Fitting a Nanobody to a DUF2188 Protein

A glutamine on a helix of the DUF2188 domain-containing protein from Cupriavidus offers hydrogen bonds right beside an oily leucine and methionine. This mixed surface is the target of the nanobody examined here. All structures and binding effects are computed rather than measured, and may be mistaken.

Target sequence: MPIKSIEIILTRDAQWALEYDPDNPGPVYPSRDAAIAAGLQLAMTHDAVLTIHGINDKSDAFDFRELHTPLLH

Starting nanobody: EVQLVESGGGLVQAGGSLRLSCAASGFTGGFILSGWYRQAPGKQRVVVASITSDGSTNYPDSVKGRFTISRDNAKNTVYLQMNSLKPEDTAVYYCAKFLLVDGRLEDHWGQGTQVTVSS

Modelled complex:
Amino acid sequence: MPIKSIEIILTRDAQWALEYDPDNPGPVYPSRDAAIAAGLQLAMTHDAVLTIHGINDKSDAFDFRELHTPLLH
Amino acid sequence: EVQLVESGGGLVQAGGSLRLSCAASGFTGGFILSGWYRQAPGKQRVVVASITSDGSTNYPDSVKGRFTISRDNAKNTVYLQMNSLKPEDTAVYYCAKFLLVDGRLEDHWGQGTQVTVSS
Repeated sequence: MPIKSIEIILTRDAQWALEYDPDNPGPVYPSRDAAIAAGLQLAMTHDAVLTIHGINDKSDAFDFRELHTPLLH
Repeated sequence: EVQLVESGGGLVQAGGSLRLSCAASGFTGGFILSGWYRQAPGKQRVVVASITSDGSTNYPDSVKGRFTISRDNAKNTVYLQMNSLKPEDTAVYYCAKFLLVDGRLEDHWGQGTQVTVSS
């Protein structure tokens, strides 16, 4: 399945998971920073949307399909 | 305020090599991910290399085996070694760096450096 969306979530075991394949558990990481680094790299490779959960009940999303020359801003 | 400055671009014959540098200033911590994109005229910017803070690298098939990303954390600098260059590699190359500030992700980009590969 092509990867189009990657979710970073906090698990019940106090680890951080990358979820991108609904049929299989994704990898887990001991820290949020490690999960974000892995998720960013995967999202860049697949032109996917990365959603990061667990910041004050909020999420941040980065859409690599819409990255354009941000240096002009 | 983070500023990224690329250097090392230029004109090179096919089969040649170049090494690009991307130095960061205004921030002394570590970046969670650094990468290189390129943009050819009339085309969208595409990723050609990335490296995480723990050293994991990734490349698209079009450059795999020819391009190598590396870093020097003491200098806040990331490098792109480009070997066996082809005319198709002609583009403006941009470095990107991602860092966490107060738990929020920030993306930072350089101004770009031109690489021209002649046949």

Numbering is sequential along each chain and follows no antibody scheme. Edited residues always belong to the binder, and each candidate is made from and compared with the current lead, initially the starting nanobody.

The first candidate combines Ser50Asp, Thr52Tyr, Phe98Lys and Leu105Asp. Ser50 and Thr52 meet target Gln41, while Phe98 and Leu105 cover target Leu40. It is predicted to bind far worse. No reliable pose emerges, plausibly because charges are costly to bury against a nonpolar surface.

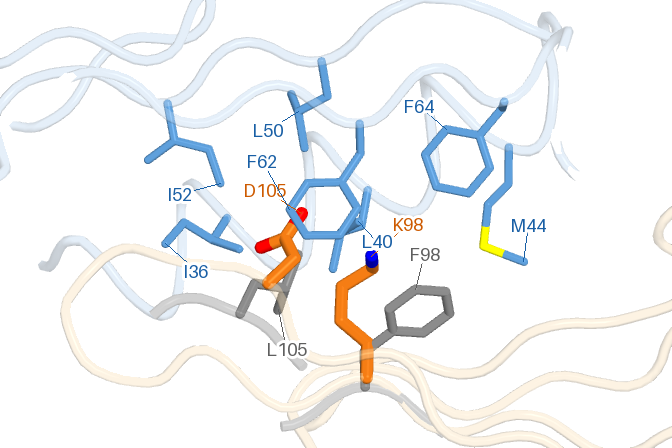
Phe98Lys and Leu105Asp overlaid on the earlier pose near target Leu40, Phe62 and Phe64, with old side chains gray, new ones orange and target residues blue. These views use one predicted model apiece and draw its polar contacts as dashes; the text goes by what most predictions agree on, which may be fewer bonds.

Next come Ser50Tyr, Thr57Ile, Asn58Val and Phe98Val. Ser50 and Asn58 hydrogen-bond to target Gln41 and Thr45 respectively, Thr57 grazes Gln41, and Phe98 lies against Leu40 and Phe64. The candidate ranks far lower. Its placement is uncertain, though lost hydrogen bonds and aromatic packing may both contribute.

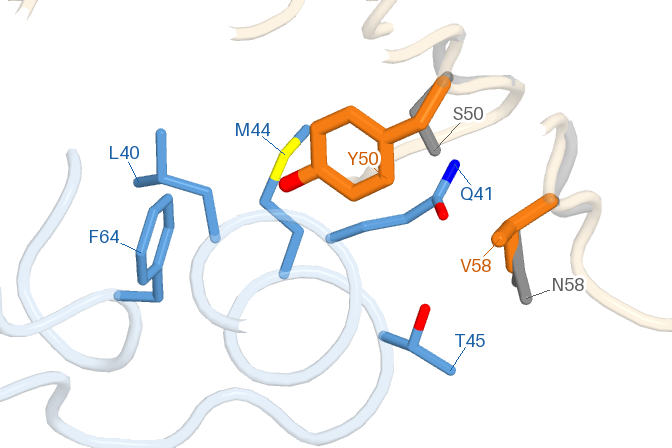
Ser50Tyr and Asn58Val overlaid on the earlier pose near target Gln41 and Thr45.

Ile32Tyr, Leu33Tyr and Leu100Lys replace aliphatic side chains lining the target helix from Asp33 to Met44. A weaker binder is expected. The model settles on no clear pose; the tyrosines may be too bulky here.

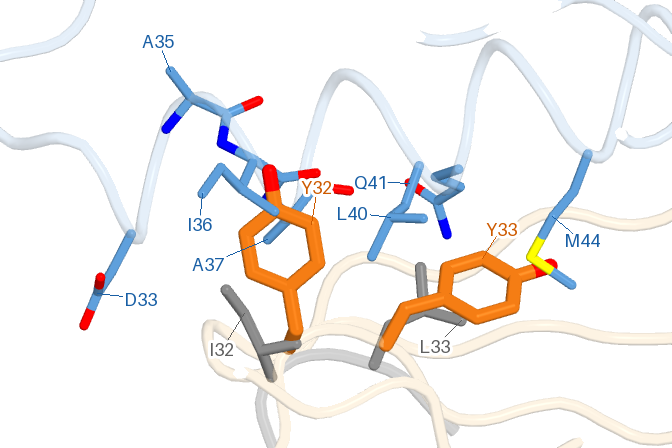
Ile32Tyr and Leu33Tyr overlaid on the earlier pose near target Ile36, Leu40 and Met44.

Leu33Ser, Thr52Val and Ser56His alter neighbors of target Gln41, with Leu33 also reaching Leu40 and Met44. Predicted binding is far worse. There is no dependable pose, but serine probably covers these nonpolar residues poorly.

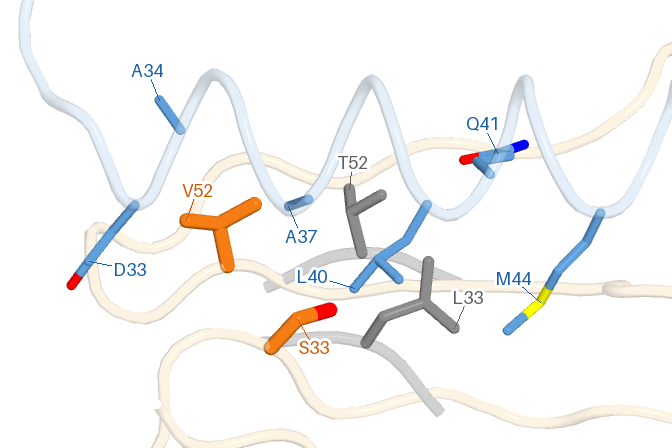
Leu33Ser and Thr52Val beside target Ala37, Leu40, Gln41 and Met44.

Leu33Met, Ser56Tyr and Phe98Arg change side chains resting on target Leu40 and a serine linked to Gln41 by a backbone hydrogen bond. This candidate ranks far lower and cannot be placed confidently. Arginine's charge in an oily patch is a likely cause.

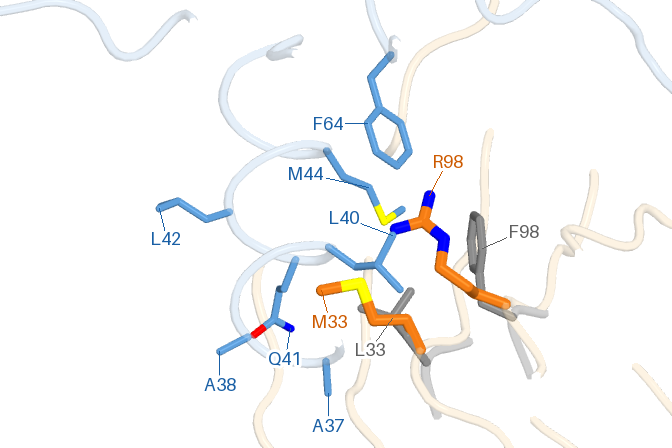
Phe98Arg and Leu33Met overlaid on the earlier pose near target Leu40, Met44 and Phe64.

Another candidate carries Ile32Leu, Asp102Gly and Gly103Asp. Ile32 touches target Ile36 and Leu40, Asp102 has no steady partner, and Gly103 makes a backbone hydrogen bond to target Arg32. It is predicted to bind better and becomes the current lead. Leu32 additionally reaches target Asp33 and Ala37, and Asp103 forms a salt bridge with Arg32, although binder Arg104 loses its bridge to target Asp60. Broader packing and the new charge pair probably outweigh that loss.

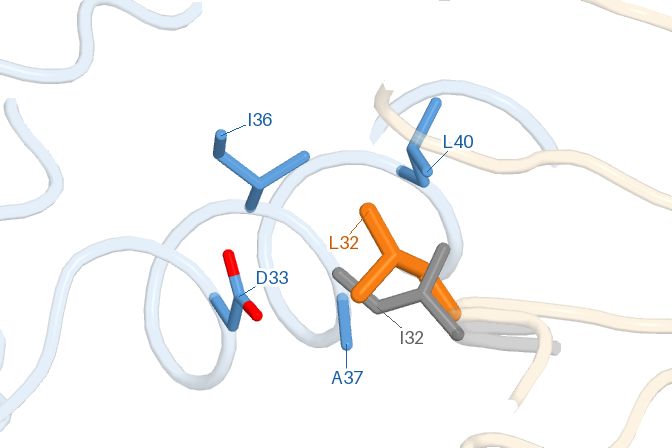
Ile32Leu beside target Asp33, Ile36, Ala37 and Leu40.

Leu33Asp and Ser50Ala replace the leucine over target Leu40 and Met44 and the serine bonded to Gln41. The result is expected to be a much weaker binder. No pose is trustworthy, but burying a carboxylate and deleting a hydroxyl could each be costly.

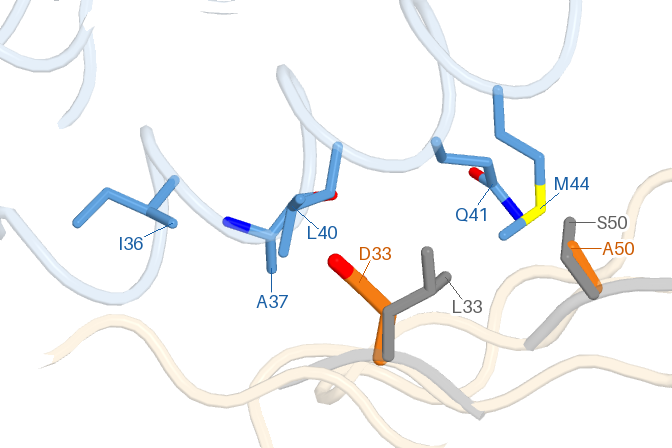
Leu33Asp and Ser50Ala overlaid on the earlier pose near target Leu40, Gln41 and Met44.

Leu32Val, Thr52Ser, Asp103Gln and Asp107Phe follow. Leu32 and Thr52 rest on the target helix, Asp103 pairs with Arg32, and Asp107 touches Phe62. The candidate ranks lower. Val32 loses target Asp33 and Leu40, Ser52 hardly reaches the helix, and Gln103 trades the salt bridge for a hydrogen bond to target Asn56. Phe107 meets target Leu67, apparently without compensating.

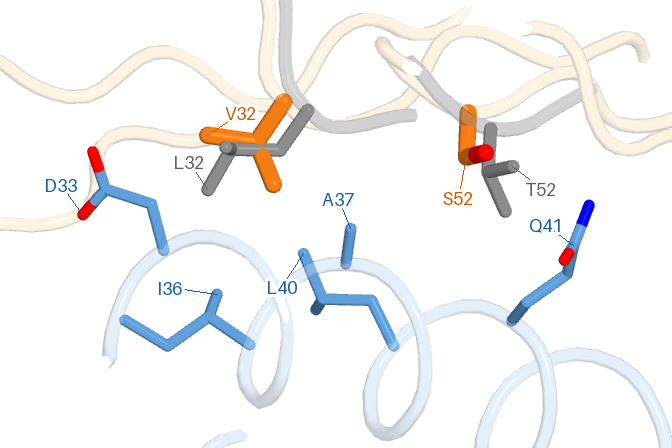
Leu32Val and Thr52Ser beside target Ile36, Ala37 and Gln41.

Leu32Ile and Asp103Gly restore starting residues opposite target Ile36 and Arg32, while Thr52Glu and Ser53Tyr change residues that respectively touch and skim Ala37. Binding is predicted to be far worse, with no settled pose. Glycine cannot keep the salt bridge, and glutamate may fit poorly against the helix.

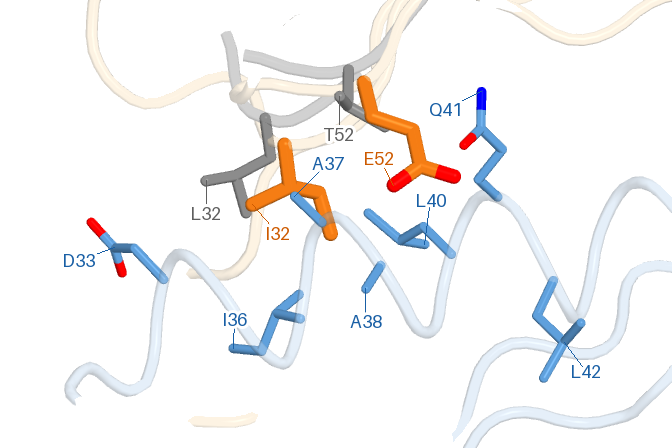
Leu32Ile and Thr52Glu overlaid on the earlier pose near target Ile36, Ala37 and Gln41.

Leu32Ile, Ser50Lys and Asp107Ile alter contacts with target Ile36, Gln41 and Phe62 respectively. This combination ranks far lower. Its pose is unresolved, though a long lysine seems unlikely to reproduce serine's close hydrogen bond.

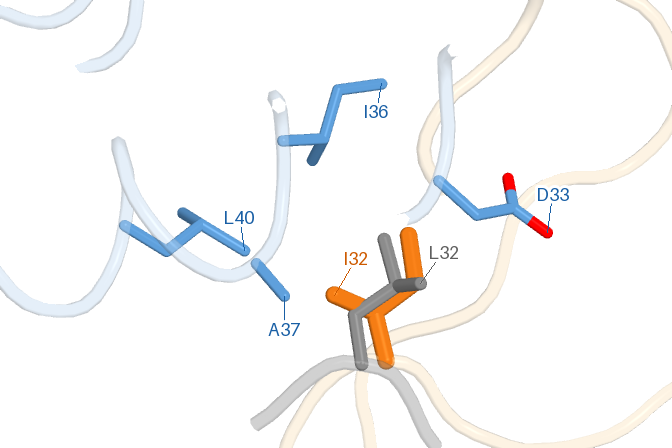
Leu32Ile beside target Asp33, Ile36, Ala37 and Leu40.

Thr52Ile, Leu100Ile and Leu105Phe come next. Thr52 touches target Ala37 and Gln41, Leu100 touches Ile36, and Leu105 sits against target Leu40, Ile52 and Phe62. The candidate is predicted to bind worse. Positions 52 and 105 keep their packing partners, but Ile100 only brushes the target, and both the Asp103 salt bridge and a backbone hydrogen bond to target Asp60 disappear. The new shapes may displace the CDR3 loop.

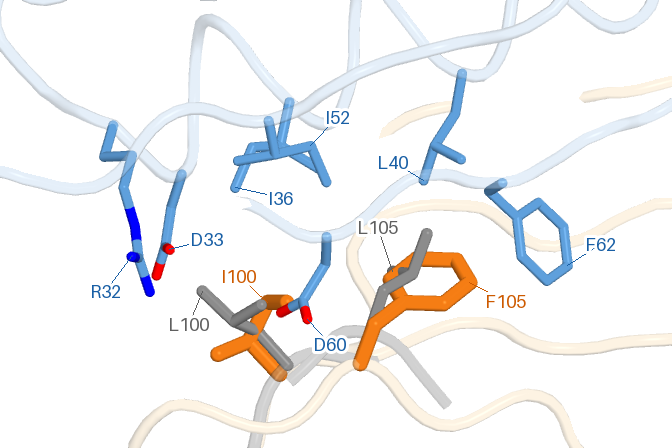
Leu105Phe and Leu100Ile beside target Ile36, Leu40, Ile52 and Phe62.

Ser50Gly, Asp103Thr and Arg104Ser replace partners of target Gln41 and Arg32 and an arginine that skims Asp60. A much weaker binder is expected. No clear pose forms, perhaps because a hydrogen bond and a salt bridge go together.

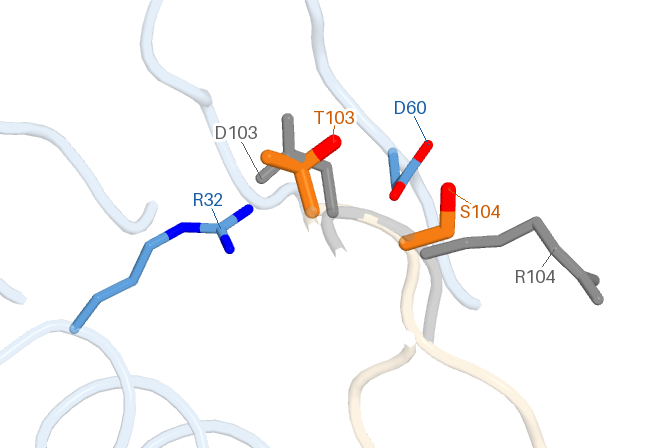
Asp103Thr and Arg104Ser beside target Arg32 and Asp60.

Ser53Tyr and Asp107Leu change a serine that scarcely reaches target Ala37 and an aspartate against Phe62. The pair ranks higher and joins the current lead. Tyr53 spreads over target Asp33, Ala34 and Ala37, Leu107 contacts Phe62 and Leu67, and binder Arg45 gains a hydrogen bond to the Leu67 backbone. Both edits plausibly bury more nonpolar surface. The earlier setback involving Ser53Tyr therefore probably reflects its companion edits.

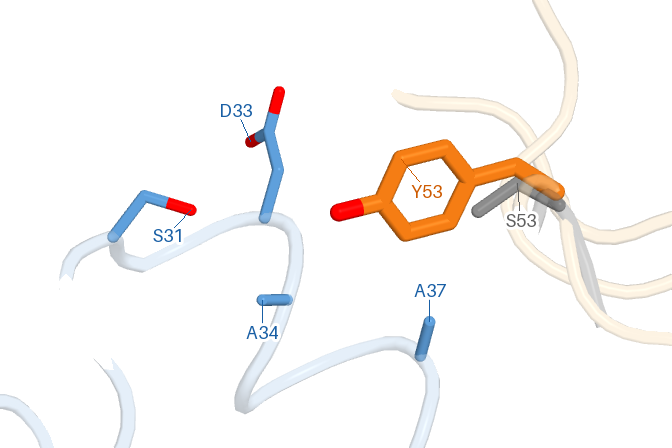
Ser53Tyr beside target Ser31, Asp33, Ala34 and Ala37.

Thr52Ser, Tyr53Ser, Phe98Tyr and Glu106Ala make up the next candidate. Thr52 and Tyr53 cover target Ala37, Phe98 touches Leu40, Phe62 and Phe64, and Glu106 has no lasting contact. It is predicted to bind far worse and lacks a reliable pose. Less helix coverage and a hydroxyl in the oily patch are possible reasons.

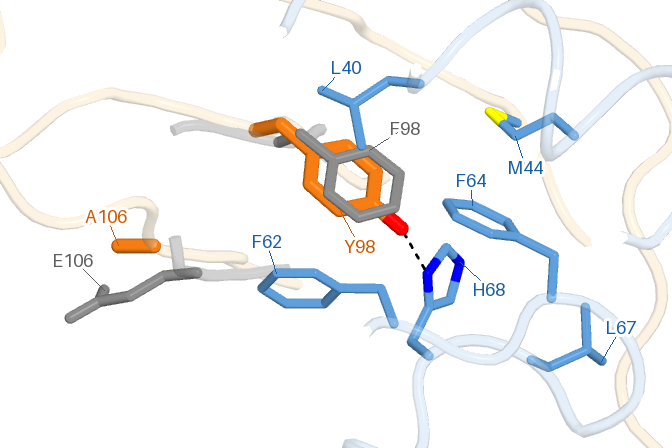
Phe98Tyr and Glu106Ala with target Leu40, Phe62 and Phe64.

Thr52Ser, Asn58Ser and Leu107Tyr alter neighbors of target Gln41 and the leucine against Phe62 and Leu67. The candidate ranks lower. Ser58 and Tyr107 keep the old partners, but Ser52 barely reaches the helix, and the binder framework loses some contacts with target Leu67 and His68 while gaining another. The larger tyrosine may shift that edge.

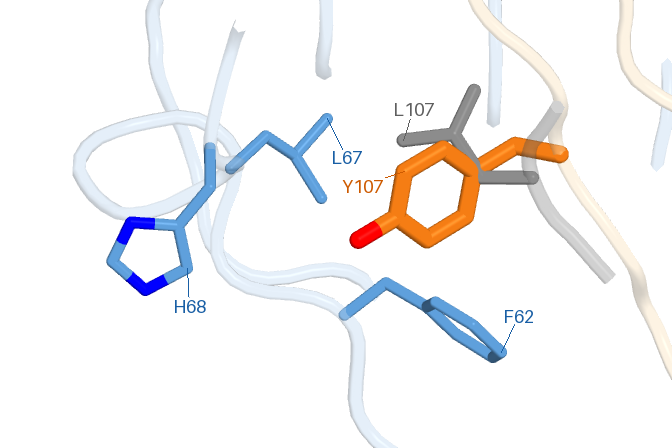
Leu107Tyr beside target Phe62, Leu67 and His68.

Thr52Tyr, Tyr53Trp and Thr57Tyr change CDR2 residues facing target Ala37 and Gln41, and Leu107Ile changes a partner of Phe62 and Leu67. This is expected to be a far weaker binder. Its placement is doubtful; so many large rings may crowd the helix.

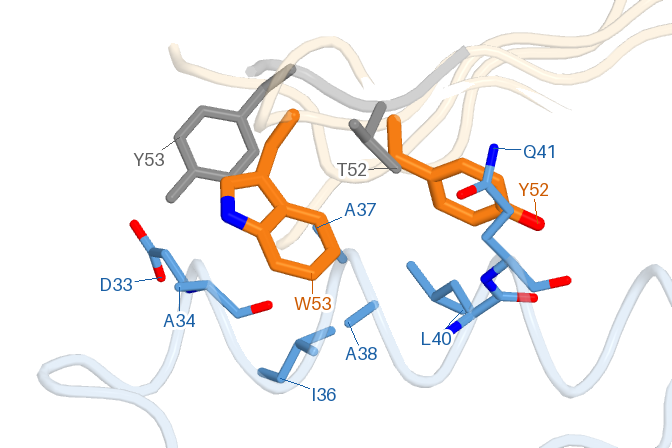
Tyr53Trp and Thr52Tyr overlaid on the earlier pose near target Ala34, Ala37 and Gln41.

Leu33Asn, Phe98Tyr and Leu107Asp replace side chains covering target Leu40, Met44, Phe62, Phe64 and Leu67. The candidate ranks far lower. Asn33 bonds to the target Ala37 backbone but leaves Gln41 and Met44, Asp107 loses Leu67, and binder Arg45 loses its hydrogen bonds to target His68. Tyr98 stays packed, but the added polarity probably suits this surface poorly.

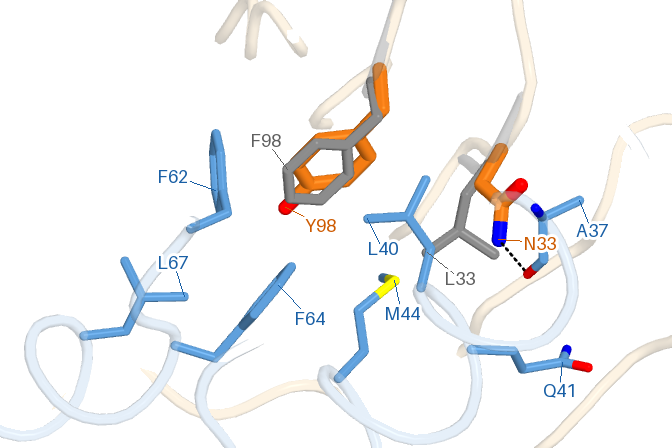
Phe98Tyr and Leu33Asn beside target Ala37, Leu40, Met44 and Phe64.

Leu32Ile, Thr52Ser, Ser56Asp and Leu99Glu follow. Leu32 touches target Asp33, Ile36 and Leu40, Thr52 and Ser56 meet Gln41, and Leu99 has no steady partner. Predicted binding is worse. Asp56 keeps the backbone hydrogen bond, but Ile32 exchanges Leu40 for Ala37 and Ser52 makes only glancing contact, suggesting a looser fit on the helix.

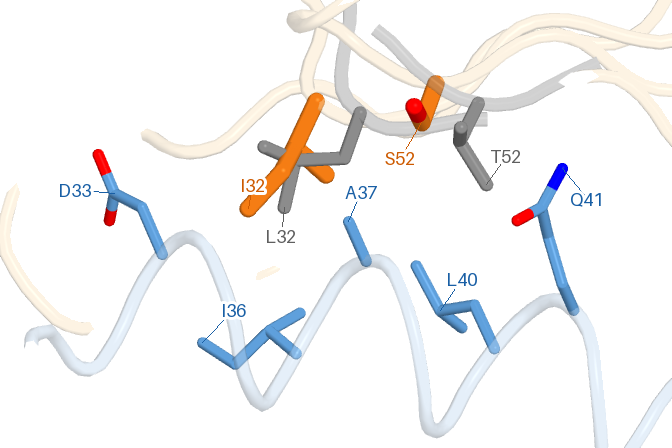
Leu32Ile and Thr52Ser beside target Ile36, Ala37, Leu40 and Gln41.

In the candidate with Gly29Ser, Leu99Gln, Leu100Val and Glu106Tyr, the only replaced residue with a steady contact is Leu100, against target Ile36. It is predicted to bind better and becomes the current lead. Val100 keeps Ile36 and the others gain no steady partners, so the contacts do not explain the improvement.

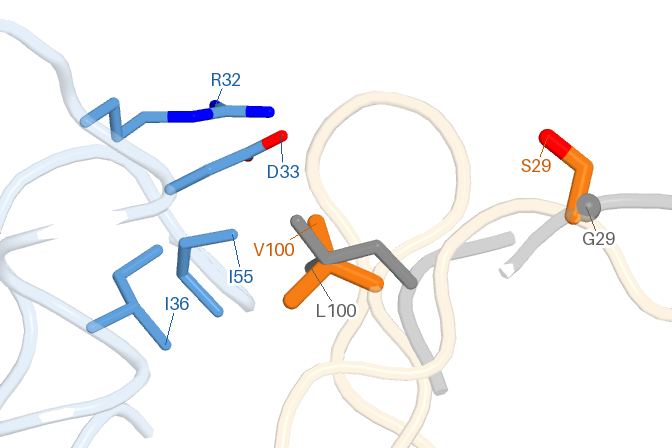
Leu100Val and Gly29Ser with target Arg32, Asp33, Ile36 and Ile55.

This is the best design overall, carrying Gly29Ser, Ile32Leu, Ser53Tyr, Leu99Gln, Leu100Val, Asp102Gly, Gly103Asp, Glu106Tyr and Asp107Leu. It ranks far higher than the start, and its interface is predicted with moderate confidence.

Final nanobody: EVQLVESGGGLVQAGGSLRLSCAASGFTSGFLLSGWYRQAPGKQRVVVASITYDGSTNYPDSVKGRFTISRDNAKNTVYLQMNSLKPEDTAVYYCAKFQVVGDRLYLHWGQGTQVTVSS

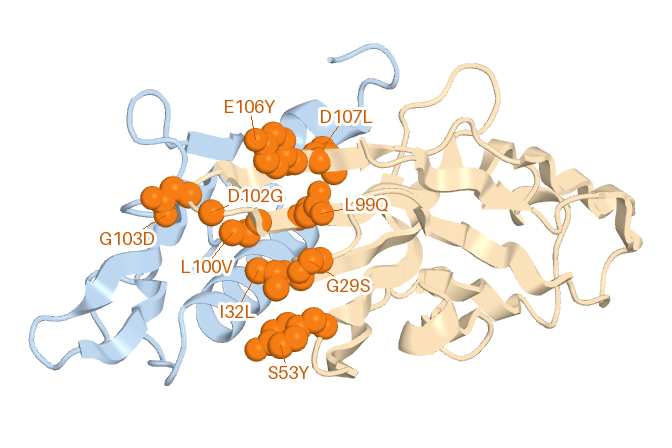
The whole final complex, with the target pale blue, the binder pale orange and side chains that differ from the start as orange spheres.

The predictions favor a binder that covers the target's nonpolar surface with well-fitted hydrophobic side chains: Leu32 and Val100 on target Ile36, Leu33 and Phe98 on Leu40 and Met44, and Phe98 and Leu107 on Phe62 and Leu67. Alongside these, they favor small polar residues at binder positions 50, 52, 56 and 58 around target Gln41, a tyrosine at 53 over Ala34 and Ala37, and an aspartate at 103 facing Arg32. Binder Arg45 adds framework hydrogen bonds around target His68.

The predictions disfavor charge or added polarity at binder positions 33 and 98, crowding CDR2 with large rings, and losing the salt bridge to target Arg32. Every candidate that replaces binder Leu33, Ser50, Thr52 or Phe98 ranks lower, even with a close chemical relative. Because the edits always come in groups, each single-position preference remains an inference.